**Redesigning an antibody against a Bacteroidales L,D-transpeptidase**

The target is an L,D-transpeptidase from Bacteroidales, possibly a single domain of a longer protein; enzymes of this family cross-link the peptidoglycan of the bacterial cell wall. The binder is an antibody Fv, with a heavy chain (HC) and a light chain (LC), each numbered sequentially from its first residue. Every structure here is a model, and every gain, loss or tie is a computed estimate, not a measurement.

Target sequence: MLLPGAAALGSGPGEPYIIIDKQQLTLTLYDTDSTAVKTYRIACSKYYGPKIRKGDNKTPEGTFKINQLLNARGLSHDFGDGKGPIRGAYGPWFLRLDVPGFNDIGIHGTHLPESIGTRATEGCIRLTNDDITDLKARVKVGTEVTILPDDINAQ

Starting binder: VH: QVQLVQSGAEVKKPGASVKVSCKASGYTFTDYFLHWVRQAPGQGLEWMGETWNSNGDPTYNEKFKGKATMTRDTSTSTAYMELSSLRSEDTAVYYCTIVSMSPDGLTYWGQGTLVTVSS VL: DIVMTQTPLSLSVTPGQPASISCRSSQSLKFFKGYTNLEWYLQKPGQSPKLLIYKVSKRYSGVPDRFSGSGSGTDFTLKISRVEAEDVGVYYCFQNLAEPNTFGQGTKLEIK

This is the structural model for those sequences.
Amino acid sequence: MLLPGAAALGSGPGEPYIIIDKQQLTLTLYDTDSTAVKTYRIACSKYYGPKIRKGDNKTPEGTFKINQLLNARGLSHDFGDGKGPIRGAYGPWFLRLDVPGFNDIGIHGTHLPESIGTRATEGCIRLTNDDITDLKARVKVGTEVTILPDDINAQ
Amino acid sequence: QVQLVQSGAEVKKPGASVKVSCKASGYTFTDYFLHWVRQAPGQGLEWMGETWNSNGDPTYNEKFKGKATMTRDTSTSTAYMELSSLRSEDTAVYYCTIVSMSPDGLTYWGQGTLVTVSS
Amino acid sequence: DIVMTQTPLSLSVTPGQPASISCRSSQSLKFFKGYTNLEWYLQKPGQSPKLLIYKVSKRYSGVPDRFSGSGSGTDFTLKISRVEAEDVGVYYCFQNLAEPNTFGQGTKLEIK
């Protein structure tokens, strides 16, 4: 397992990479020279700490790769709040992360742009629909994504 | 009523460029992705790319990078596709079509614009 | 790229008889939670394409119930239970799971 903050070593020369900071609620894209290209505001899991089992609703920590860039426009999600499935809950794109043991974790859009900048998700990383569309145009399958540990004691 | 109206047919010489327009009405333009699809004579449909109308960001099928430039103007609710360095192989009907954030597929299509490239 | 392969490429049907068109993708089209990004379009002669079926089996508004879609994963089928003269045209399957989005080659339906 690669340590958080070692993304420049894991990406290698010639490849852009992403660092997600769960504490500051940011996603930063770096170019091949490790220069910050753009920083996006995000939402992530309400619950602090790494994901260790299905259904714990936590955002994983560590270094992963985007393994698919998926059209999410037709997806619905049931938030378990009695309101039933919500169409468009994932926005236009779902950037799936190769997280061992968990195959539905990713970076995606949202129908709730006001949730951006808060800890409000069930584990995925949310961006606004403008931002996920911009990010999607800048990454590819194989782009490295490092999700930094948060301060579990701050919960 | 949702409607996509495209610019008229064009005849061009090799090496020229053309800009096809697609004017949208009956919906909130910035809530949709607008796709471009081509159909060469006697051939099937081929997806060229899309534009996110909110911020103008395009995504191209790699085959058409450098050939096509997709833009939009939110003040007129109009999408554009410019084809550069035209060759005879670019002769086709070009369609615009839309998909919403919660789509049932490509539900509304323009009438198509025939671009003919002849020497 | 996800390759979409249709069979047959041409089909002649006596009016009132059923028709079946197969579409196979080079990769699974399943997203999580059972969602599958597979659509069917009909292009009648001289017209723009029109959506028939989305999410494998859901008929778009106004599409007659003689059209049905089925399948999963990589193998999909469009069926017309009773072909009518207005069904003539070219049928396309389409995946919008991953970019580039791709159509099948098309299946031309004719009345014999």
């Amino acid at each position: 397992m690669l340590l958080p903050g070692a993304a420049a070593l894991g990406s290698g020369p010639g490849e852009p990479y992403i660092i997600i900071d769960k504490q500051q609620l940011t996603l930063t894209l770096y170019d091949t020279d490790s220069t910050a290209v753009k920083t996006y505001r995000i939402a992530c899991s309400k619950y602090y700490g790494p994901k260790i089992r299905k259904g714990d609703n936590k955002t994983p920590e560590g270094t992963f790769k985007i393994n698919q860039l998926l059209n999410a426009r037709g997806l619905s999600h049931d938030f378990g709040d009695g309101k039933g499935p919500i169409r468009g809950a994932y926005g236009p794109w779902f950037l799936r992360l190769d997280v061992p043991g968990f195959n539905d974790i990713g970076i995606h859009g949202t129908h709730l742009p006001e949730s951006i900048g808060t800890r409000a998700t069930e584990g995925c990383i949310r961006l606004t629909n403008d931002d996920i569309t911009d990010l999607k145009a800048r990454v590819k399958v194989g782009t490295e994504v490092t999700i930094l540990p948060d301060d579990i004691n701050a919960q | 009523q949702v409607q996509l109206v495209q610019s008229g047919a064009e005849v061009k010489k090799p090496g020229a460029s053309v800009k096809v327009s697609c004017k949208a009405s009956g919906y909130t333009f910035t809530d949709y992705f607008l796709h471009w699809v081509r159909q060469a004579p006697g051939q099937g449909l081929e997806w060229m790319g899309e534009t996110w109308n909110s911020n103008g960001d395009p995504t191209y099928n790699e085959k058409f990078k450098g050939k096509a430039t997709m833009t939009r103007d939110t003040s007129t609710s109009t999408a554009y596709m410019e084809l550069s360095s035209l060759r005879s192989e670019d002769t086709a009907v070009y369609y615009c079509t839309i998909v919403s954030m919660s789509p049932d597929g490509l539900t509304y299509w323009g009438q198509g614009t025939l671009v003919t490239v002849s020497s | 790229d996800i390759v979409m392969t249709q069979t047959p490429l041409s089909l002649s049907v006596t009016p009132g008889q059923p028709a079946s068109i197969s579409c196979r993708s080079s990769q699974s089209l399943k997203f999580f939670k059972g969602y599958t990004n597979l659509e069917w379009y009909l292009q009648k002669p001289g017209q723009s394409p029109k959506l028939l079926i989305y999410k494998v089996s859901k008929r778009y508004s106004g599409v007659p119930d003689r059209f049905s879609g089925s399948g999963s994963g990589t193998d999909f089928t469009l069926k017309i239970s009773r072909v009518e003269a207005e069904d003539v045209g070219v049928y396309y399957c389409f995946q919008n799971l991953a970019e580039p989005n791709t159509f099948g080659q098309g299946t031309k339906l004719e009345i014999k």

The site on the target combines a strand, Q68 to N71, with the loop that follows it, A72 to D78. Beside these lie R87 to P92, the strand residues W93, F94 and R96, and a helical stretch from N129 to A137. It is a mixed surface. L69, L70, L75 and F94 offer grease, R73, R87 and K136 carry positive charge, and D130 and D134 carry negative charge.

In the starting model, HC covers the helix and the arginines. HC W52, S54 and N55 all hydrogen-bond to target D130, HC E50 forms a salt bridge with R73, and HC D104 forms one with R87. HC F33 packs among R73, P92, W93 and T133. LC covers the greasy side: F31 and F32 sit against L75 and F94, Y35 packs on G74 and L75, and L97 packs on L70. LC E99 reaches K136. In each round below, mutations are made on the parent, meaning the best design so far.

1. If the binder undergoes HC S54→L, its complex with the target is predicted to form far less readily, so the parent stays as it is. S54 is in CDR-H2, where its hydroxyl hydrogen-bonds to target D130. Leucine cannot make that bond, and the modelled complex no longer settles into a trustworthy arrangement, so there are no new contacts to read. A likely reason is that a greasy side chain is a poor partner for a charged aspartate.

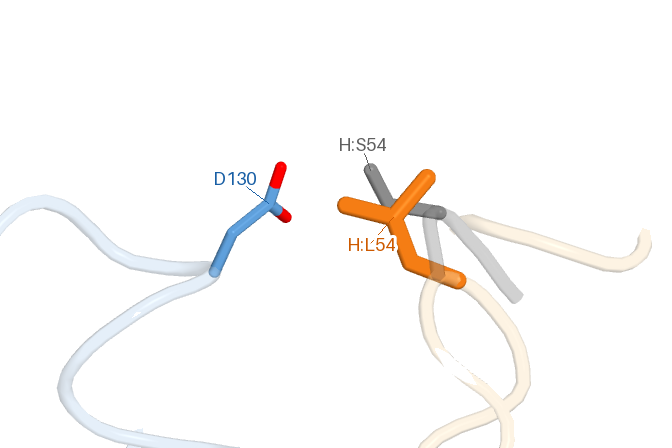
HC S54→L, near target D130; the old side chain is gray, the new one orange and the target's residues blue. These views use one predicted model apiece and draw its polar contacts as dashes; the text goes by what most predictions agree on, which may be fewer bonds.

2. If the binder takes on HC V99→E + HC P103→D, its engagement with the target is predicted to be greatly enhanced, and the double mutant becomes the parent. Both residues are in CDR-H3. V99 hardly met R73, whereas E99 forms a salt bridge with it, packs against it and hydrogen-bonds to N71. P103 packed on R73; D103 makes only slight contact with G74. The backbone of HC M101 also gains a hydrogen bond to the backbone of G74, while HC E50 stops packing on W93. Acid beside arginine is a plausible source of the gain, but the two mutations came together and their shares cannot be separated here.

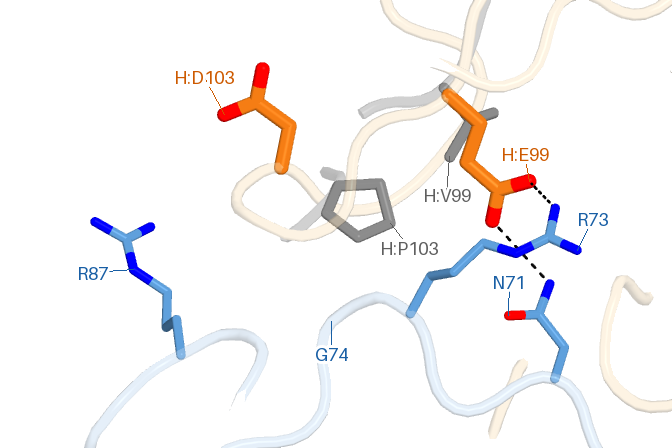
HC V99→E + HC P103→D, with target residues N71, R73, G74 and R87.

3. HC M101→V is worth a look, because it is predicted to leave binding about where it was; the parent is kept. M101, in CDR-H3, packs on target G91 and P92 and pairs backbone to backbone with G74. Valine does all of this too. Elsewhere, HC D103 picks up a salt bridge with R87 and LC K55 lets go of the backbone of G74. The simplest inference is that a smaller hydrophobic side chain is enough for this spot.

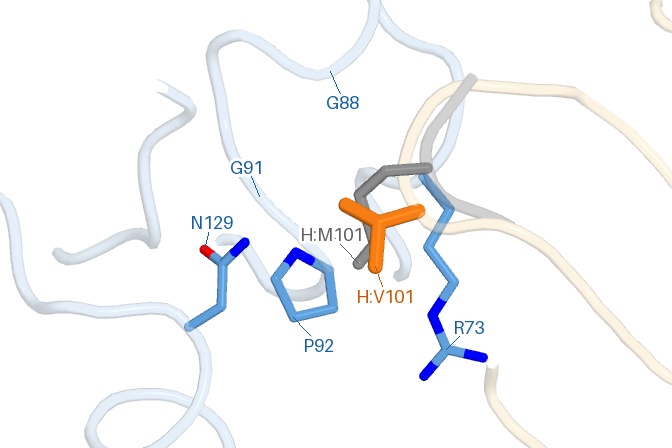
HC M101→V, with target residues R73, G88, G91, P92 and N129.

4. If the binder undergoes HC E99→P + HC S102→F, its complex with the target is predicted to form less readily, and the parent is retained. P99 has no steady contact with the target, so the salt bridge to R73 and the hydrogen bond to N71 both disappear. At 102 the backbone hydrogen bond to R87 survives, and the new phenylalanine packs on R87 as well. HC M101 loses its contacts with G74, G91 and P92. Proline has no charge to offer R73, which may explain part of the loss, but the pair does not show which mutation does the harm.

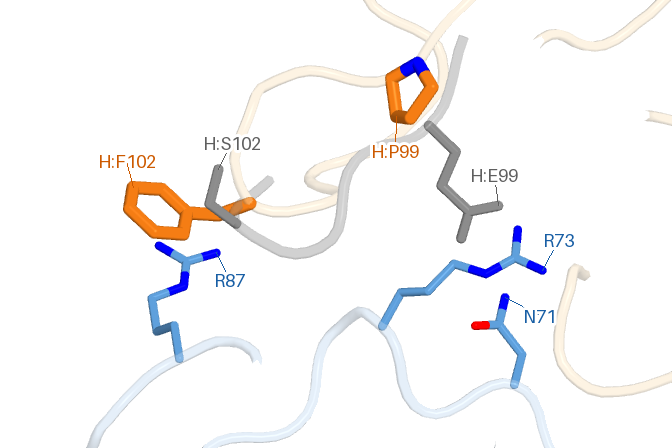
HC E99→P + HC S102→F, with target residues N71, R73 and R87.

5. If the binder takes on HC D104→P, its engagement with the target is predicted to be essentially preserved, which leaves the parent in place. In the parent's model, D104 in CDR-H3 only grazes G74; proline packs on it. Around it, contacts trade places. HC D103 forms a salt bridge with R87, HC E50 packs on W93 and HC D57 on D134, while the backbones of HC M101 and HC S102 lose their hydrogen bonds to G74 and R87. The level result may reflect D103 supplying the negative charge that R87 would otherwise lack.

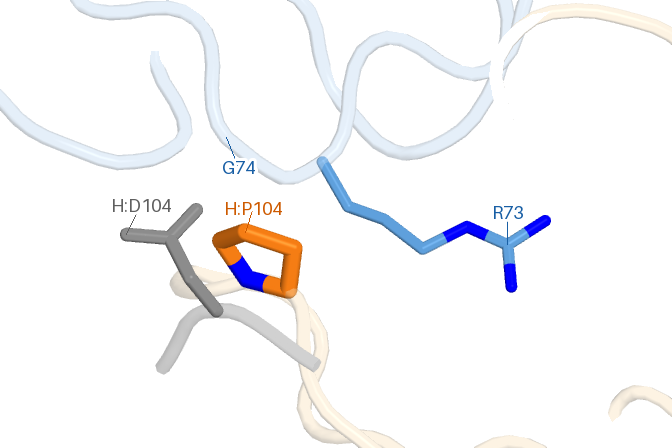
HC D104→P, with target residues R73 and G74.

6. LC A98→I is worth a look, because it is predicted to improve binding to the target, and it joins the parent. Residue 98 is in CDR-L3, facing the strand. Alanine makes only slight contact with L69, while isoleucine is long enough to pack on L70. LC K55 also comes to pack on G74, and the backbone pairing between HC M101 and G74 is lost. The likely benefit is more hydrophobic surface buried against a leucine.

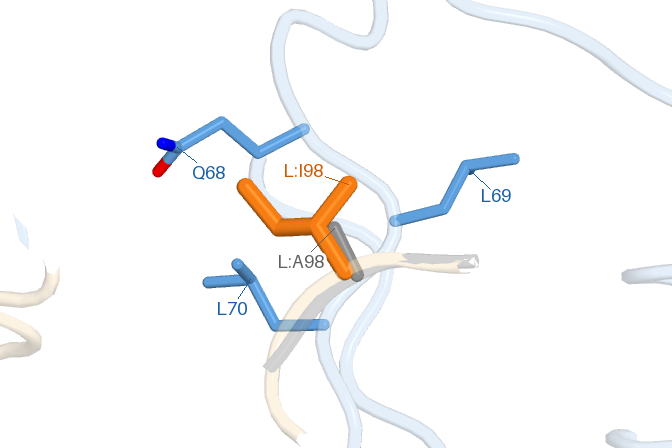
LC A98→I, with target residues Q68, L69 and L70.

7. If the binder undergoes HC E99→S, its complex with the target is predicted to form less readily; the parent does not change. Here position 99 is altered alone. E99 bridges to R73, packs on it and hydrogen-bonds to N71, whereas S99 scarcely reaches R73. LC N96 also loses a side-chain hydrogen bond to N71. Serine is short and uncharged, so it probably cannot replace what glutamate offers the arginine.

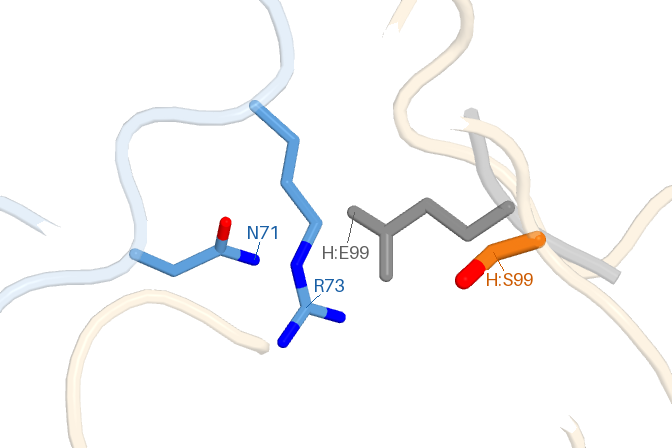
HC E99→S, with target residues N71 and R73.

8. If the binder takes on LC K55→Y, its engagement with the target is predicted to be much the same, and the parent carries on. The side chain of K55, in CDR-L2, hydrogen-bonds to the backbone of G74 and packs on that glycine. Tyrosine hydrogen-bonds to the backbone of neighboring R73 instead, and HC M101 regains its backbone pairing with G74. One polar contact seems to stand in for another, which suggests that lysine's charge is not essential here.

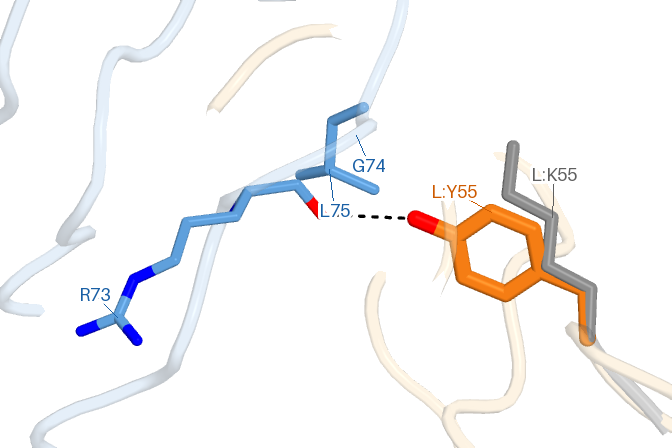
LC K55→Y, with target residues R73, G74 and L75.

9. HC F33→L is worth a look, because it is predicted to impair binding to the target, so the parent holds. F33, in CDR-H1, packs on R73, P92 and T133; leucine keeps only R73. HC E50 swaps its salt bridge from R73 to K136, HC T59 hydrogen-bonds to K136, HC W52 packs on P92, and LC K33 loses a hydrogen bond to the backbone of S76. Despite the new contacts, the balance is unfavorable, perhaps because leucine lacks the broad aromatic face of phenylalanine.

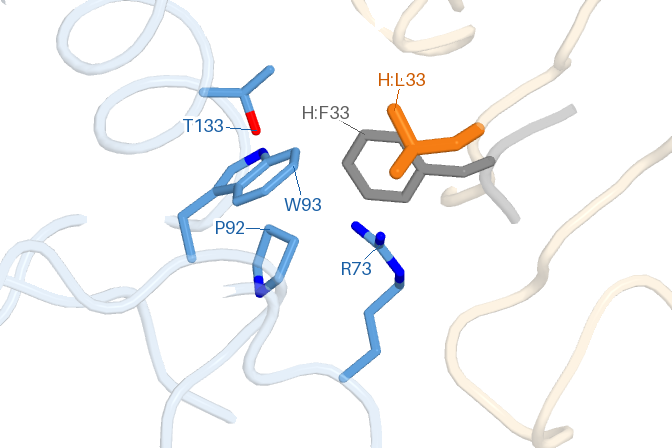
HC F33→L, with target residues R73, P92, W93 and T133.

10. If the binder undergoes LC I98→W, its complex with the target is predicted to form far less readily, and isoleucine remains in the parent. The isoleucine packs on L70; tryptophan packs on Q68 instead. That exchanges a greasy neighbor for a polar one. The large indole is probably too bulky for the place that isoleucine fills.

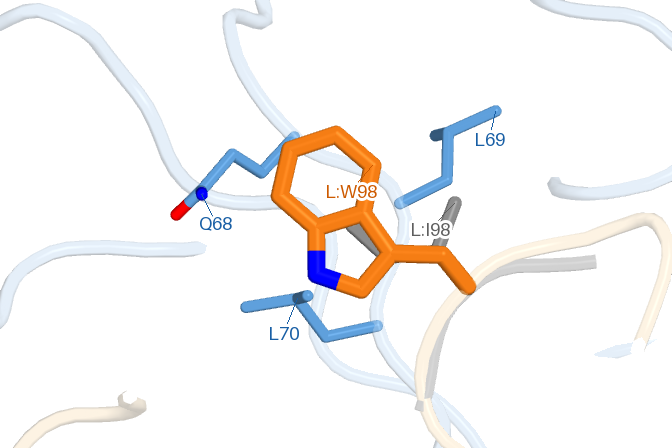
LC I98→W, with target residues Q68, L69 and L70.

11. If the binder takes on LC Y35→W, its engagement with the target is predicted to be impaired, and the parent is unchanged. Y35, in CDR-L1, hydrogen-bonds through its side chain to the backbone of G74 and packs on G74 and L75. Tryptophan keeps only the packing on L75. Nearby, LC F31 moves its packing from L75 to Q68, and LC F32 loses Y90. Tryptophan is larger and lacks tyrosine's hydroxyl, and either difference could account for the loss.

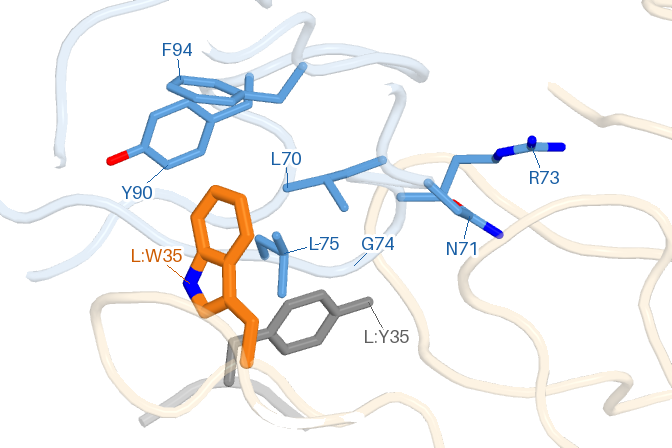
LC Y35→W, with target residues L70, N71, R73, G74, L75, Y90 and F94.

12. HC E99→N is worth a look, because it is predicted not to move binding appreciably; the parent keeps its glutamate. Asparagine gives up the salt bridge to R73 and the hydrogen bond to N71, leaving only a slight touch on R73. LC N96 loses a hydrogen bond to N71, and HC M101 regains its backbone pairing with G74. On these contacts N99 looks much like S99, which fared worse in round 7, so the contacts do not explain why asparagine is tolerated.

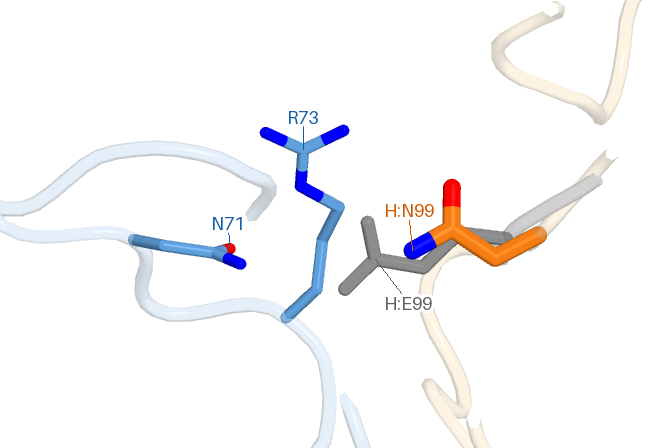
HC E99→N, with target residues N71 and R73.

13. If the binder undergoes HC S102→T, its complex with the target is predicted to form about as readily, and the parent goes on as before. The contact that matters at 102 in CDR-H3 is a hydrogen bond from the binder's backbone to R87, and it persists. Threonine adds some packing on R87, while LC K33 loses its hydrogen bond to the backbone of S76. Because the backbone makes the bond, a modest change of side chain would be expected to matter little.

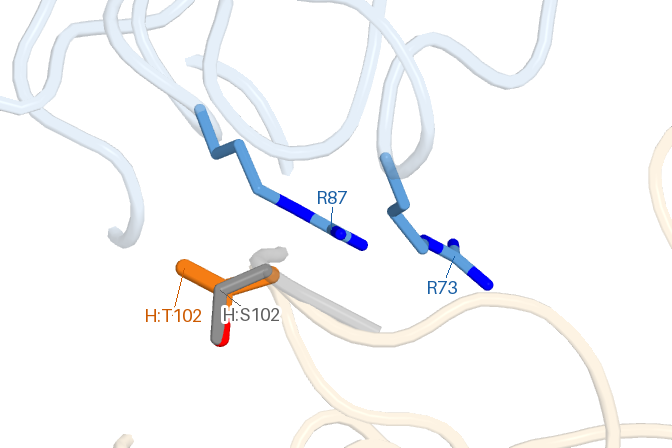
HC S102→T, with target residues R73 and R87.

14. If the binder takes on HC D57→V, its engagement with the target is predicted to be enhanced, and the mutation enters the parent. D57, in CDR-H2, sits close to target D134, so two negative charges face each other. Valine removes that clash of charge and packs on T133 and D134. LC K33 loses a hydrogen bond to the backbone of S76, evidently at no great cost. Relief of the repulsion is the likeliest reason for the gain, with the new packing perhaps helping.

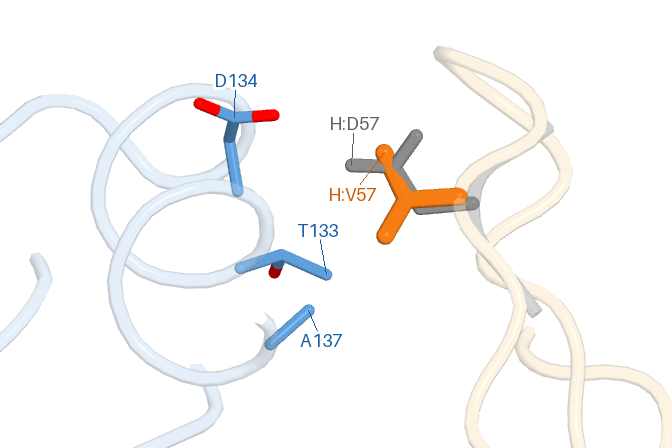
HC D57→V, with target residues T133, D134 and A137.

15. HC F33→M is worth a look, because it is predicted to impair binding to the target, and the parent retains F33. Phenylalanine packs on R73 and P92; methionine stays on R73 but trades P92 for W93. The number of neighbors hardly changes, so lost contact alone does not explain the drop. Like the leucine of round 9, methionine is greasy but not aromatic, which suggests that the ring itself is useful here.

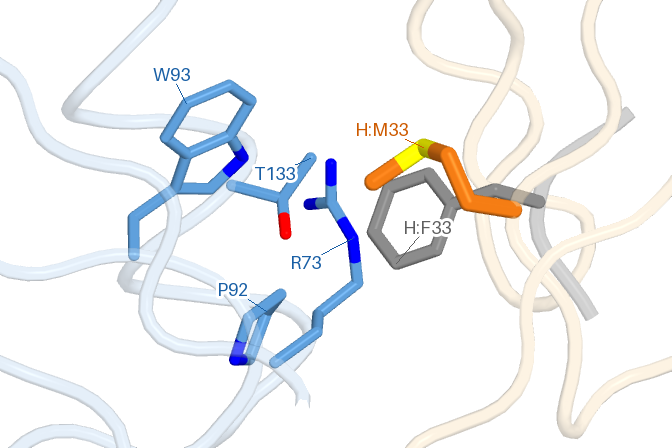
HC F33→M, with target residues R73, P92, W93 and T133.

16. If the binder undergoes HC T59→W, its complex with the target is predicted to form about as readily, so the parent stands. T59, in CDR-H2, lies at the edge of the interface and only grazes K136. Tryptophan, for all its size, does no more. LC K33 regains its hydrogen bond to the backbone of S76. A side chain that finds nothing to rest on would be expected to change little.

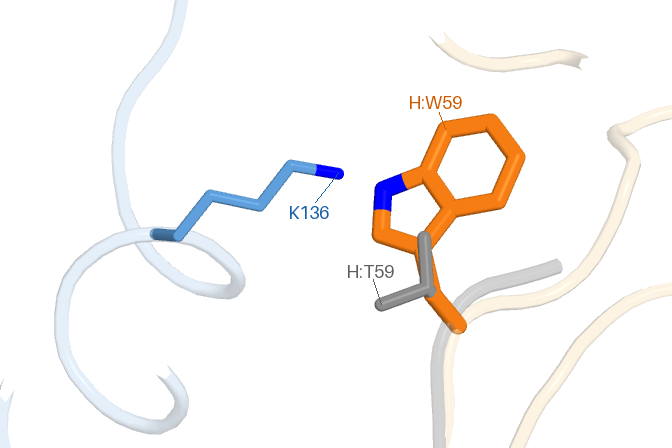
HC T59→W, with target residue K136.

17. If the binder takes on LC F31→W + LC N96→R, its engagement with the target is predicted to be impaired, and the parent is left as it was. W31, in CDR-L1, keeps the packing on L70, L75 and F94 and adds A72. R96, in CDR-L3, keeps the backbone hydrogen bond to N71 but loses the one made by the asparagine side chain. LC F32 also stops packing on Y90. The lost side-chain bond may contribute, but the two mutations are not separated.

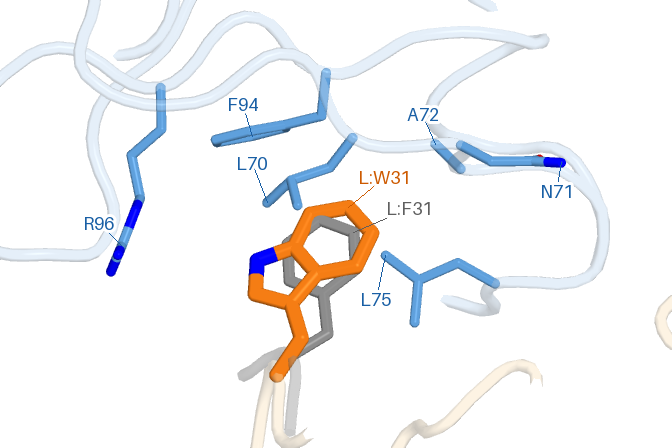
LC F31→W, made together with LC N96→R, with target residues L70, N71, A72, L75, F94 and R96.

The best design overall is therefore the parent from round 14, which carries HC D57→V, HC V99→E, HC P103→D and LC A98→I. It is predicted to bind far better than the starting binder, and its modelled interface is confident.

Final binder: VH: QVQLVQSGAEVKKPGASVKVSCKASGYTFTDYFLHWVRQAPGQGLEWMGETWNSNGVPTYNEKFKGKATMTRDTSTSTAYMELSSLRSEDTAVYYCTIESMSDDGLTYWGQGTLVTVSS VL: DIVMTQTPLSLSVTPGQPASISCRSSQSLKFFKGYTNLEWYLQKPGQSPKLLIYKVSKRYSGVPDRFSGSGSGTDFTLKISRVEAEDVGVYYCFQNLIEPNTFGQGTKLEIK

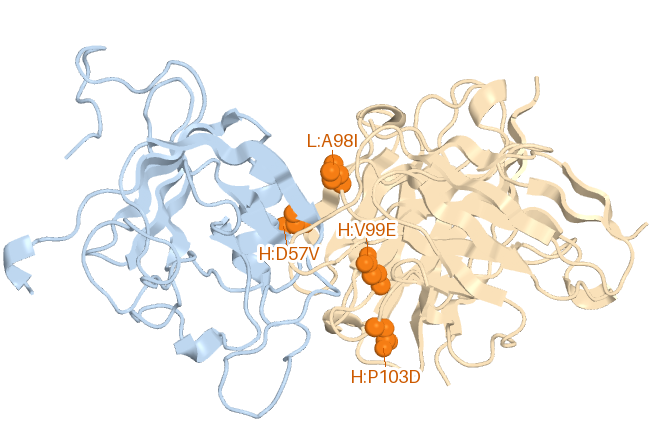
The whole final complex, with the target pale blue, the binder pale orange and the side chains that differ from the start shown as orange spheres.

What this target wants, as far as the predictions go, is a binder that matches its patches of charge and grease. Around R73, they favor glutamate at HC 99, although its gain arrived together with P103→D. Serine is worse there and asparagine about equal, so a negative charge is a good choice but not a proven requirement. HC 33, which also meets R73, favors an aromatic phenylalanine over leucine or methionine.

Along the helix, the predictions favor a small polar residue at HC 54 to meet D130, and strongly disfavor leucine. At HC 57, near D134, they favor an uncharged side chain such as valine over another acid.

On the light chain, position 98 wants a mid-sized aliphatic residue against L70: alanine is too small to make much of it, and tryptophan is much worse. Tyrosine at LC 35 is favored over tryptophan beside G74 and L75. LC F31 and N96 are best left alone together, since changing both is predicted to hurt.

Other positions are more forgiving. HC 101 accepts valine, HC 102 threonine, HC 104 proline, HC 59 tryptophan and LC 55 tyrosine, all with little predicted effect. The things to avoid are grease facing D130, acid facing D134, and oversized rings where the light chain already fits closely.